# Mutating a nanobody against an Arabidopsis oxidase domain

A phenylalanine in a loop of the target, surrounded by nanobody side chains, marks this binding site. The target is the FAD-binding FR-type domain of probable respiratory burst oxidase homolog protein I from Arabidopsis thaliana. All structures and binding outcomes here are computed rather than measured.

Target sequence: SRLYTVEICKVVIYPGNVVVLRMSKPTSFDYKSGQYVFVQCPSVSKFEWHPFSITSSPGDDYLSIHIRQRGDWTEGIKKAFSVVCHAPEAGKSGLLRADVPNQRSFPELLIDGPYGAPAQD

Starting nanobody: QVQLVESGGGLVQAGGSLRLSCAASGFTSDDYSFAWFRRAPGKEREFVAAISWSGGRTFYTDSVKGRFTISRDHAKNTVSLQMNSLRPEDTAVYYCATQRRGKSKTYWGQGTRVTVSA

Backbone model:
């Protein structure tokens, strides 16, 4: 496995503090269902990496992950991606979205993986 | 057992230099990233510098860019922080930290004190 910088394609922030990120799949990135990645977001932390299951299918041309708020790092993620979403008056139940891969830059993500291979340690 | 031991701290006048070292033991893999954090009196621990497991990426907090350089020696399993042009604001206990690639746990050293006098 190796370290990849990925391009974010879509962000959805659900009520209940779940951030869903869809990102471009690196051409050499190959994984199986049930595997996960470690994620670093340098604008949130230049040192920390945190694991998240890959929620897309291996045959998809994109990767997705679901990030539940559990502590300071995931709160930082939510804040960082909230500022790039469209208007927060998206409703009383409150989905925030940014689904345009435009010049309004998303925070950078680095991913490492995949992980979850049998009997690794 | 992962253990980190910092050294190289001391008293130095403003404008001076120090080199901190962090000796890591309890593992032999190149799969660890390293960071330096510092805690000034009465303040919370803050990020200073980091170096990736590959050694290909380094990160610095803005206040130390151009003055501090993080480096690692894979053969000796050490990470260093070269601190130049020191200022009184750099006074702190400096901690080495490490995280293994593919694991979430962070290991911390006990710290080394740096005092920069005016």
């Amino acid at each position: 496995s190796r370290l990849y910088t990925v391009e974010i394609c879509k962000v959805v922030i659900y009520p209940g503090n779940v951030v869903v990120l869809r990102m471009s799949k690196p051409t050499s990135f190959d994984y199986k269902s049930g595997q996960y990645v470690f994620v670093q977001c340098p604008s949130v932390s230049k040192f920390e990496w945190h694991p998240f299951s890959i929620t897309s299918s291996p045959g998809d041309d994109y990767l997705s992950i679901h990030i539940r708020q559990r502590g300071d790092w995931t709160e930082g993620i939510k804040k960082a991606f909230s500022v790039v979403c469209h208007a927060p008056e998206a409703g009383k139940s409150g989905l925030l979205r940014a689904d345009v891969p435009n010049q309004r830059s998303f925070p950078e993500l680095l991913i490492d993986g995949p992980y979850g291979a049998p009997a690794q340690d | 057992q992962v253990q980190l031991v910092e050294s190289g701290g001391g008293l130095v006048q403003a404008g001076g230099s120090l080199r901190l070292s962090c000796a890591a033991s309890g593992f032999t893999s190149d799969d660890y990233s390293f960071a330096w954090f510092r805690r000034a009196p009465g303040k919370e621990r803050e990020f200073v510098a980091a170096i990736s497991w590959s050694g290909g990426r380094t990160f610095y907090t803005d206040s130390v860019k151009g003055r501090f350089t993080i480096s690692r020696d894979h053969a000796k399993n050490t990470v260093s922080l070269q601190m130049n042009s020191l200022r009184p604001e750099d006074t702190a206990v400096y901690y080495c930290a490490t995280q293994r690639r593919g694991k979430s746990k962070t290991y911390w050293g006990q710290g080394t004190r740096v005092t920069v006098s005016a």

Numbering is sequential along each chain, and residues belong to the nanobody unless marked as the target's. Initially, target Phe47 lies against Ala35 in CDR1, framework Phe37, and Ala97 and Gln99 in CDR3. Trp53, Arg57 and Phe59 supply the CDR2 contacts, while Arg101 in CDR3 pairs with target Asp112. Each mutant is built on the template, the best design so far, and compared with it.

## S52Q

Under S52Q, interaction with the target is predicted to be disfavoured. Ser52 in CDR2 has no steady partner, and the glutamine mutant cannot be placed with confidence, so contacts do not explain the loss. The template is unchanged.

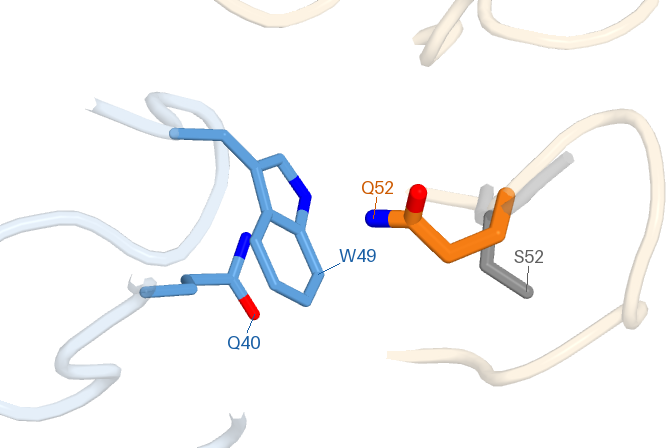
S52Q with target Gln40 and Trp49, showing the old side chain in gray, the new in orange and target residues in blue. Dashes in these pictures mark polar contacts in a single prediction; a bond that most other predictions lack is treated as absent in the text.

## D30S+S33N+K103R

Carrying D30S+S33N+K103R, the modelled complex appears more stable than the template. In CDR1, Asn33 rests against target Phe47, which serine only grazed, and Thr106 in CDR3 now meets that residue too. Position 30 still lacks a steady contact, and position 103 still skims target Phe38. Fuller enclosure of target Phe47 is a plausible cause, although no mutation is isolated. This mutant becomes the template.

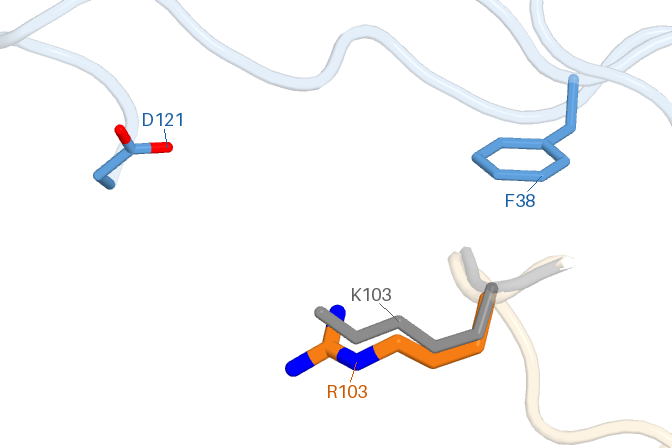
K103R with target Phe38 and Asp121.

## R101K

The prediction for R101K is impaired binding. Arg101 lies against target Asp112 and forms a salt bridge with it. Lysine instead meets target Phe38 and hydrogen-bonds to target Tyr115. Positive charge alone seems insufficient, perhaps because arginine's longer reach and flat guanidinium group suit the carboxylate better. Arginine stays.

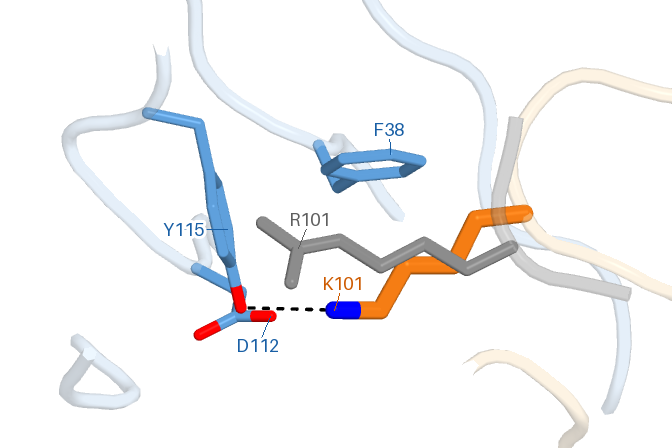
R101K with target Phe38, Asp112 and Tyr115, the old binder laid onto the new pose.

## Q99E

With Q99E present, the binder's hold is expected to loosen greatly. Gln99 contacts target Phe47 and hydrogen-bonds to the backbone of target Trp49. In the mutant's altered pose, glutamate still touches target Phe47 but bonds to target Ser45 and sits near target Glu48. Losing the amide's hydrogen-bond donor and bringing negative charges together probably both contribute. Glutamine is retained.

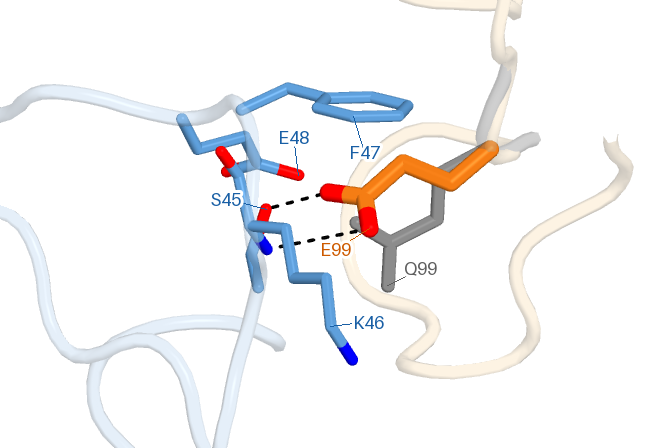
Q99E with target Ser45, Lys46, Phe47 and Glu48, the old binder laid onto the new pose.

## A35I

A35I is a large predicted loss for binding. Alanine's methyl group sits against target Phe47, whereas isoleucine gives no reliable complex. The larger, branched side chain probably takes space that the ring needs, and it is not kept.

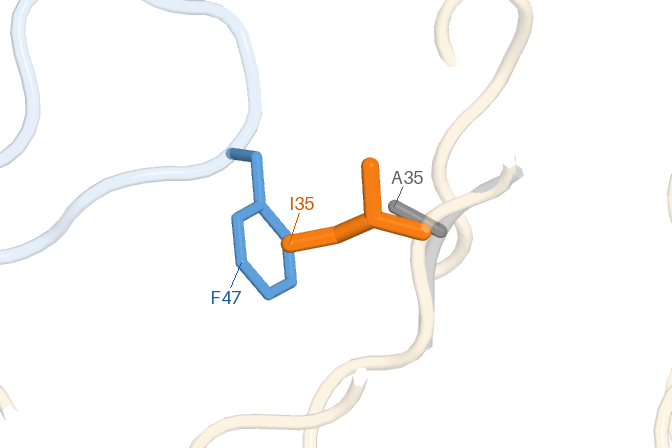
A35I with target Phe47, overlaid on the template's pose.

## S52I+R101I+T106F

Under S52I+R101I+T106F, the computed interaction is strongly disfavoured, and no dependable pose emerges. Ser52 has no steady contact to lose, but Ile101 cannot reproduce the salt bridge to target Asp112, and Phe106 adds bulk where threonine meets target Phe47. These effects cannot be separated. The template stands.

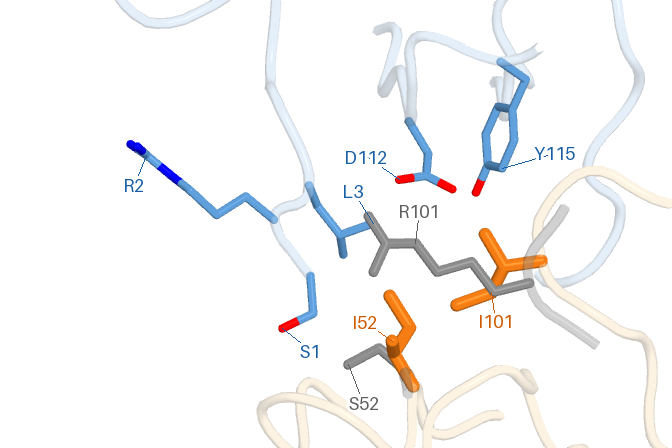
R101I and S52I with target Ser1, Arg2, Leu3, Asp112 and Tyr115, on the template's pose.

## N33S+Q99E

Carrying N33S+Q99E, the predicted complex appears far less stable than the template, and its geometry is uncertain. Both original residues contact target Phe47, and Gln99 also bonds to the target backbone. Since Q99E alone is very damaging, this rejected pair says little about Ser33.

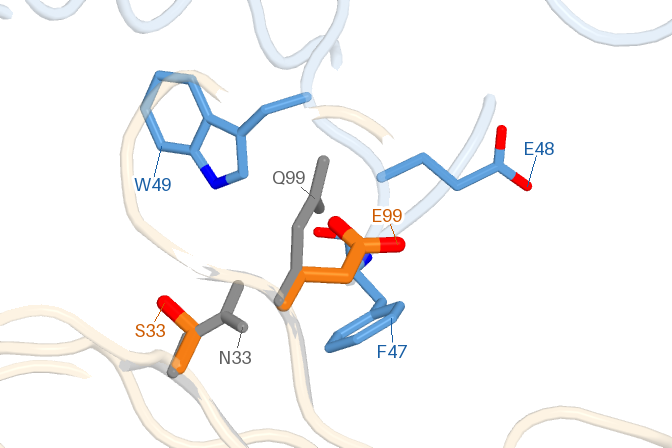
Q99E and N33S with target Phe47, Glu48 and Trp49, on the template's pose.

## S52Q+R103K

For S52Q+R103K, the model indicates improved binding. Gln52 hydrogen-bonds to target Gln40, on a strand, where serine had no steady partner. Position 103 only brushes target Phe38 with either side chain, and Arg57 loses its packing against target Leu110. This mutant becomes the template.

It differs from the earlier, unfavourable S52Q mutant only by D30S+S33N. The value of Gln52 therefore seems to depend on CDR1, which may seat the nanobody so that the amide reaches its partner.

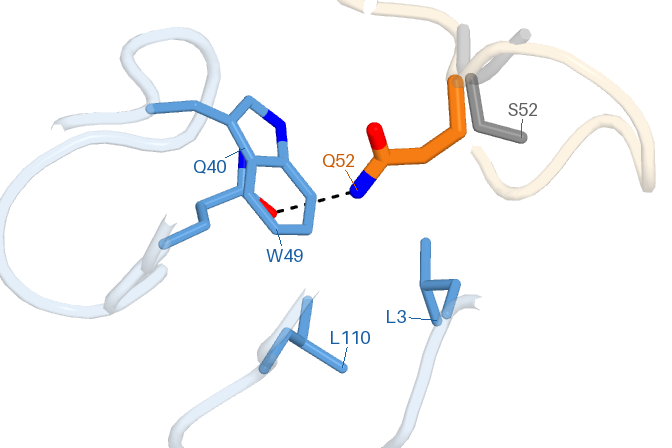
S52Q with target Leu3, Gln40, Trp49 and Leu110.

## A50Q+R57N

Once A50Q+R57N is present, the binder's hold is predicted to loosen sharply. In the template's CDR2, Ala50 lightly touches target Lys46 and Arg57 forms a salt bridge with target Glu108. Asparagine cannot supply that charge, and glutamine may crowd position 50, but there is no trustworthy pose to confirm either cause. Neither mutation is kept.

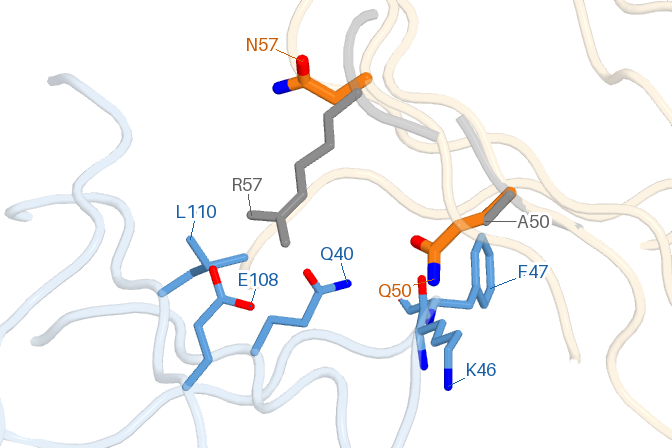
R57N and A50Q with target Gln40, Lys46, Phe47, Glu108 and Leu110, on the template's pose.

## N33M+Q99F

N33M+Q99F is a severe loss for computed binding and leaves the pose unresolved. Asn33 and Gln99 both lie against target Phe47, and they bond to the backbone of target Phe47 and Trp49, respectively. Methionine and phenylalanine lack their amide groups, suggesting that hydrophobic bulk is a poor substitute here. Both amides stay.

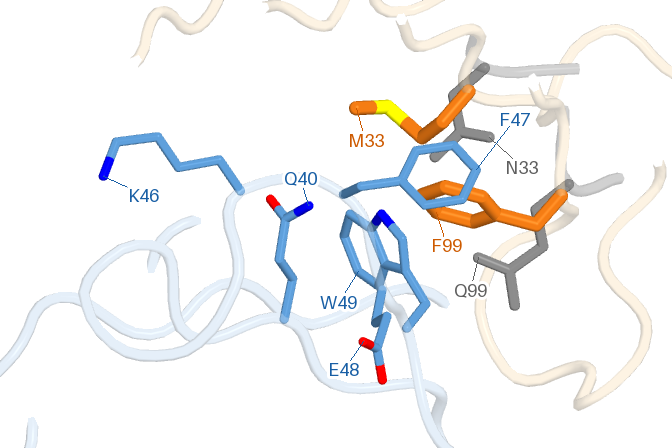
Q99F and N33M with target Gln40, Lys46, Phe47, Glu48 and Trp49, on the template's pose.

## F34W+R101Y

Under F34W+R101Y, interaction is expected to be heavily disfavoured, with no convincing placement. Phe34 in CDR1 only grazes target Phe47, whereas Arg101 pairs with target Asp112 and bonds to the backbone of target Ser1. Tyrosine removes the charge, and tryptophan may also disturb CDR1. The pair is discarded.

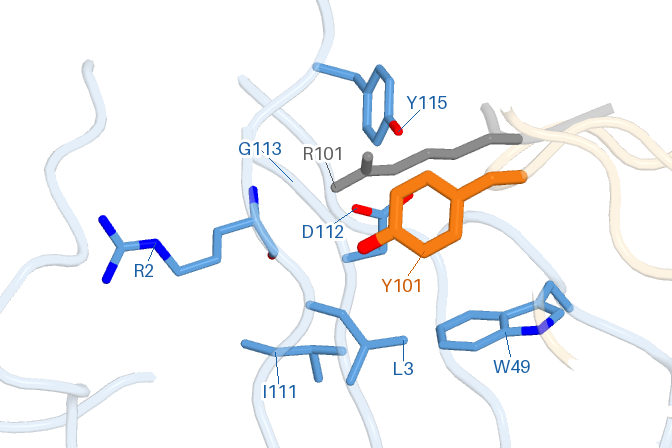
R101Y with target Arg2, Leu3, Trp49, Ile111, Asp112, Gly113 and Tyr115, on the template's pose.

## T106L

Carrying T106L, the modelled complex appears more stable than the template. Threonine contacts target Phe47; leucine keeps that contact and extends to target Glu48. Elsewhere, Gln52 gains a hydrogen bond to target Trp49, and Gln99 settles against the same residue. The longer aliphatic side chain plausibly covers this target loop better and helps the other residues seat. Here a single mutation earns the credit, and the mutant becomes the template.

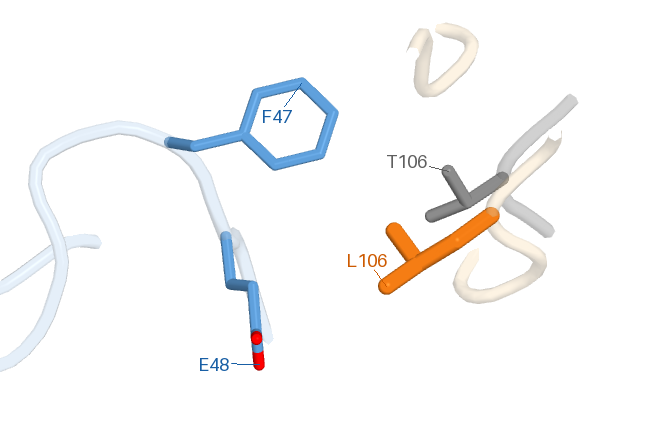
T106L with target Phe47 and Glu48.

## R101G+G102R

The prediction for R101G+G102R is greatly impaired binding, without a reliable pose. Arg101 engages target Asp112 and Tyr115, while Gly102 skims both and target Phe38. Moving arginine one place along does not compensate, probably because it points differently or lacks room. The template is retained.

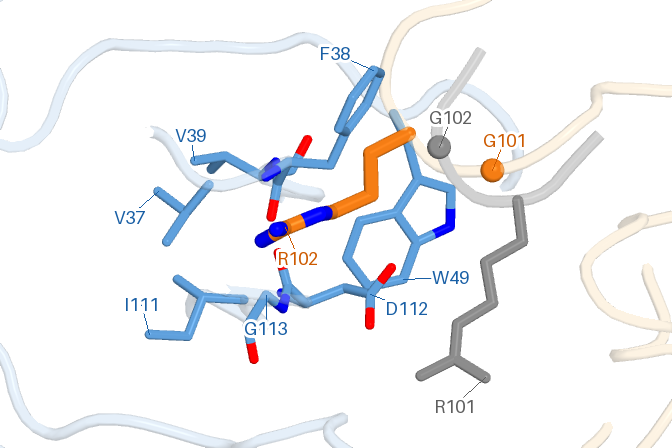
G102R and R101G with target Val37, Phe38, Val39, Trp49, Ile111, Asp112 and Gly113, on the template's pose.

## N33D+R57G+G102E

With N33D+R57G+G102E present, the predicted hold loosens drastically, and no clear pose remains. The mutations replace the amide bonded to the backbone of target Phe47, remove the salt bridge to target Glu108, and put a carboxylate where glycine approaches target Asp112. Each makes the binder more negative, which probably suits these acidic partners poorly. None is carried forward.

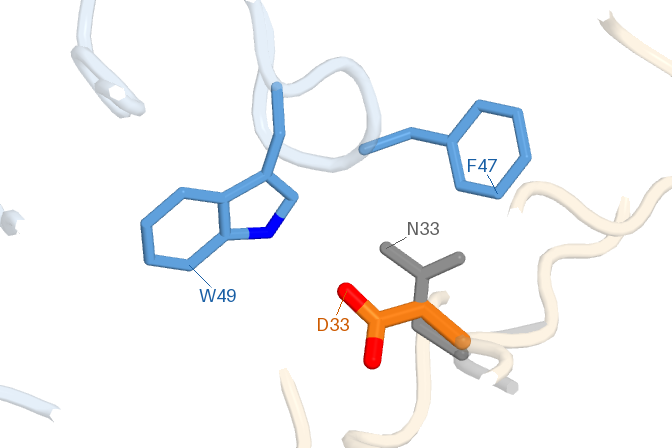
N33D with target Phe47 and Trp49, on the template's pose.

## Q99G

Q99G is a major loss for predicted binding and yields no credible complex. Glycine has no side chain to reproduce glutamine's packing against target Phe47 and Trp49, or its bond to the latter's backbone. Because no charge is introduced, this result suggests that glutamine's own contacts matter, beyond any repulsion in Q99E. Gln99 stays.

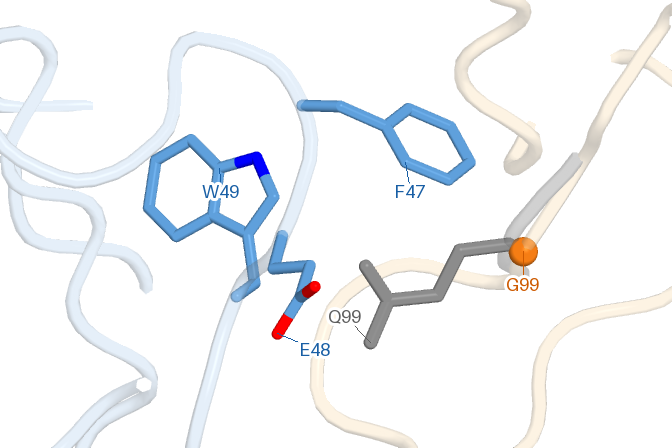
Q99G with target Phe47, Glu48 and Trp49, on the template's pose.

## F59M+R101L

Under F59M+R101L, the modelled interaction is strongly disfavoured and the placement uncertain. Phe59 rests on target Pro42 and Lys46, which flexible methionine may cover less well. Leucine cannot make arginine's polar bonds to target Asp112 and Tyr115. Either mutation could be responsible, and both are dropped.

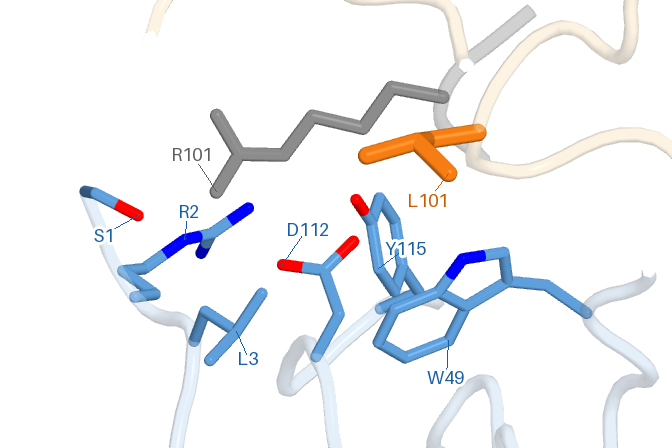
R101L with target Ser1, Arg2, Leu3, Trp49, Asp112 and Tyr115, on the template's pose.

## S104T

Carrying S104T, the computed complex appears about as stable as the template. Ser104 in CDR3 only brushes target Phe38 and Pro51, whereas threonine, with its extra methyl group, packs against both. The added contact brings no evident benefit, so serine remains.

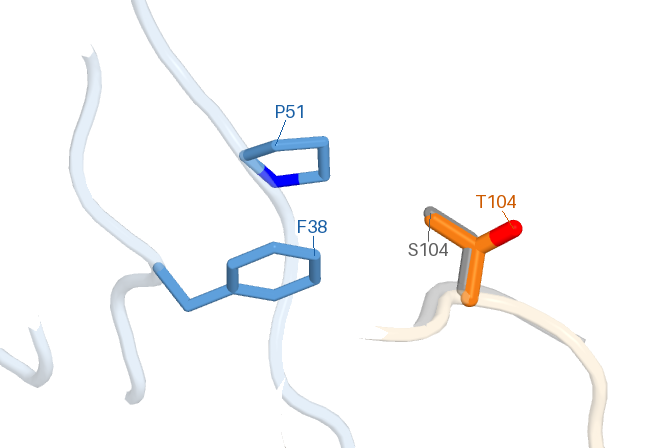
S104T with target Phe38 and Pro51.

## N33L+F59Q+Q99K

For N33L+F59Q+Q99K, the model indicates severely impaired binding and gives no dependable structure. Leucine and lysine replace the amides that bond to the backbone of target Phe47 and Trp49, while glutamine replaces the ring lying on target Pro42 and Lys46. Any of these could contribute, and the template is unchanged.

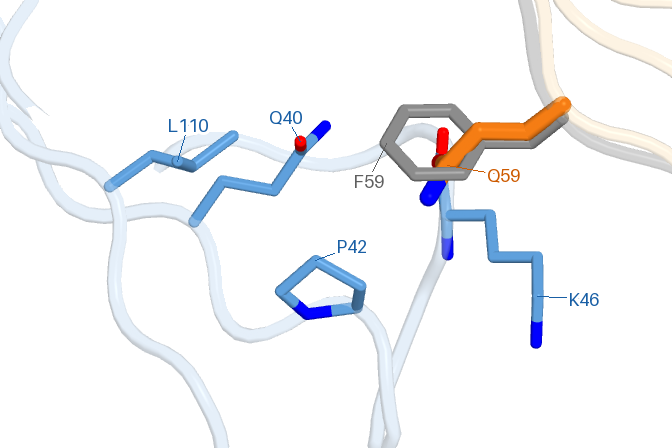
F59Q with target Gln40, Pro42, Lys46 and Leu110, on the template's pose.

## D30S+S33N+S52Q+T106L

The best design of the series carries D30S+S33N+S52Q+T106L, with position 103 back at lysine. Its predicted binding is far better than that of the starting nanobody, and its interface is modelled with confidence.

Final sequence: QVQLVESGGGLVQAGGSLRLSCAASGFTSSDYNFAWFRRAPGKEREFVAAIQWSGGRTFYTDSVKGRFTISRDHAKNTVSLQMNSLRPEDTAVYYCATQRRGKSKLYWGQGTRVTVSA

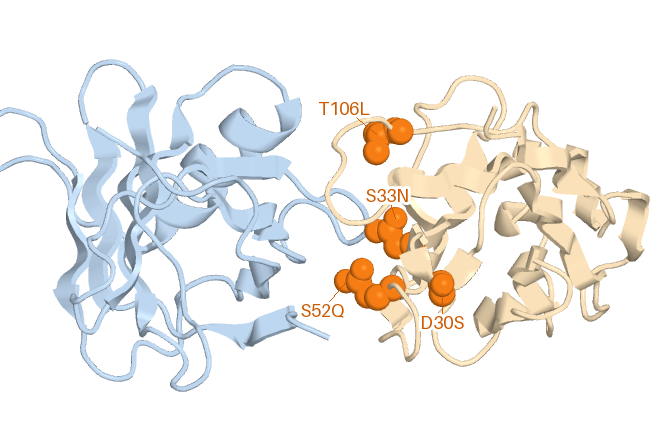
The whole final complex, with the target pale blue, the binder pale orange and the side chains that differ from the start as orange spheres.

## What the target wants from a binder

The predictions favour a close enclosure of target Phe47, built from Asn33, Ala35, Phe37, Ala97, Gln99 and Leu106. Size preferences are local: small alanine is preferred to isoleucine at 35, but leucine to threonine at 106. Positions 33 and 99 appear best served by neutral amides, which combine packing with hydrogen bonds to the target backbone, although only position 99 is tested alone.

Around this core, the favoured design has Arg101 paired with target Asp112 and Arg57 with target Glu108. Gln52 bonds to target Gln40 and Trp49, but is favoured only alongside the CDR1 mutations. Aromatic residues complete the surface: Trp53 meets target Leu3, Trp49 and Asp112, Phe59 meets target Pro42 and Lys46, and the nanobody's own framework Phe47 also meets target Lys46.

The predictions argue against branched bulk at 35, against making position 99 acidic or removing its side chain, and against replacing Arg101, even with lysine. Added negative charge near the target's carboxylates and large residues at 50 or 102 also look risky, though much of that evidence comes from combined mutations.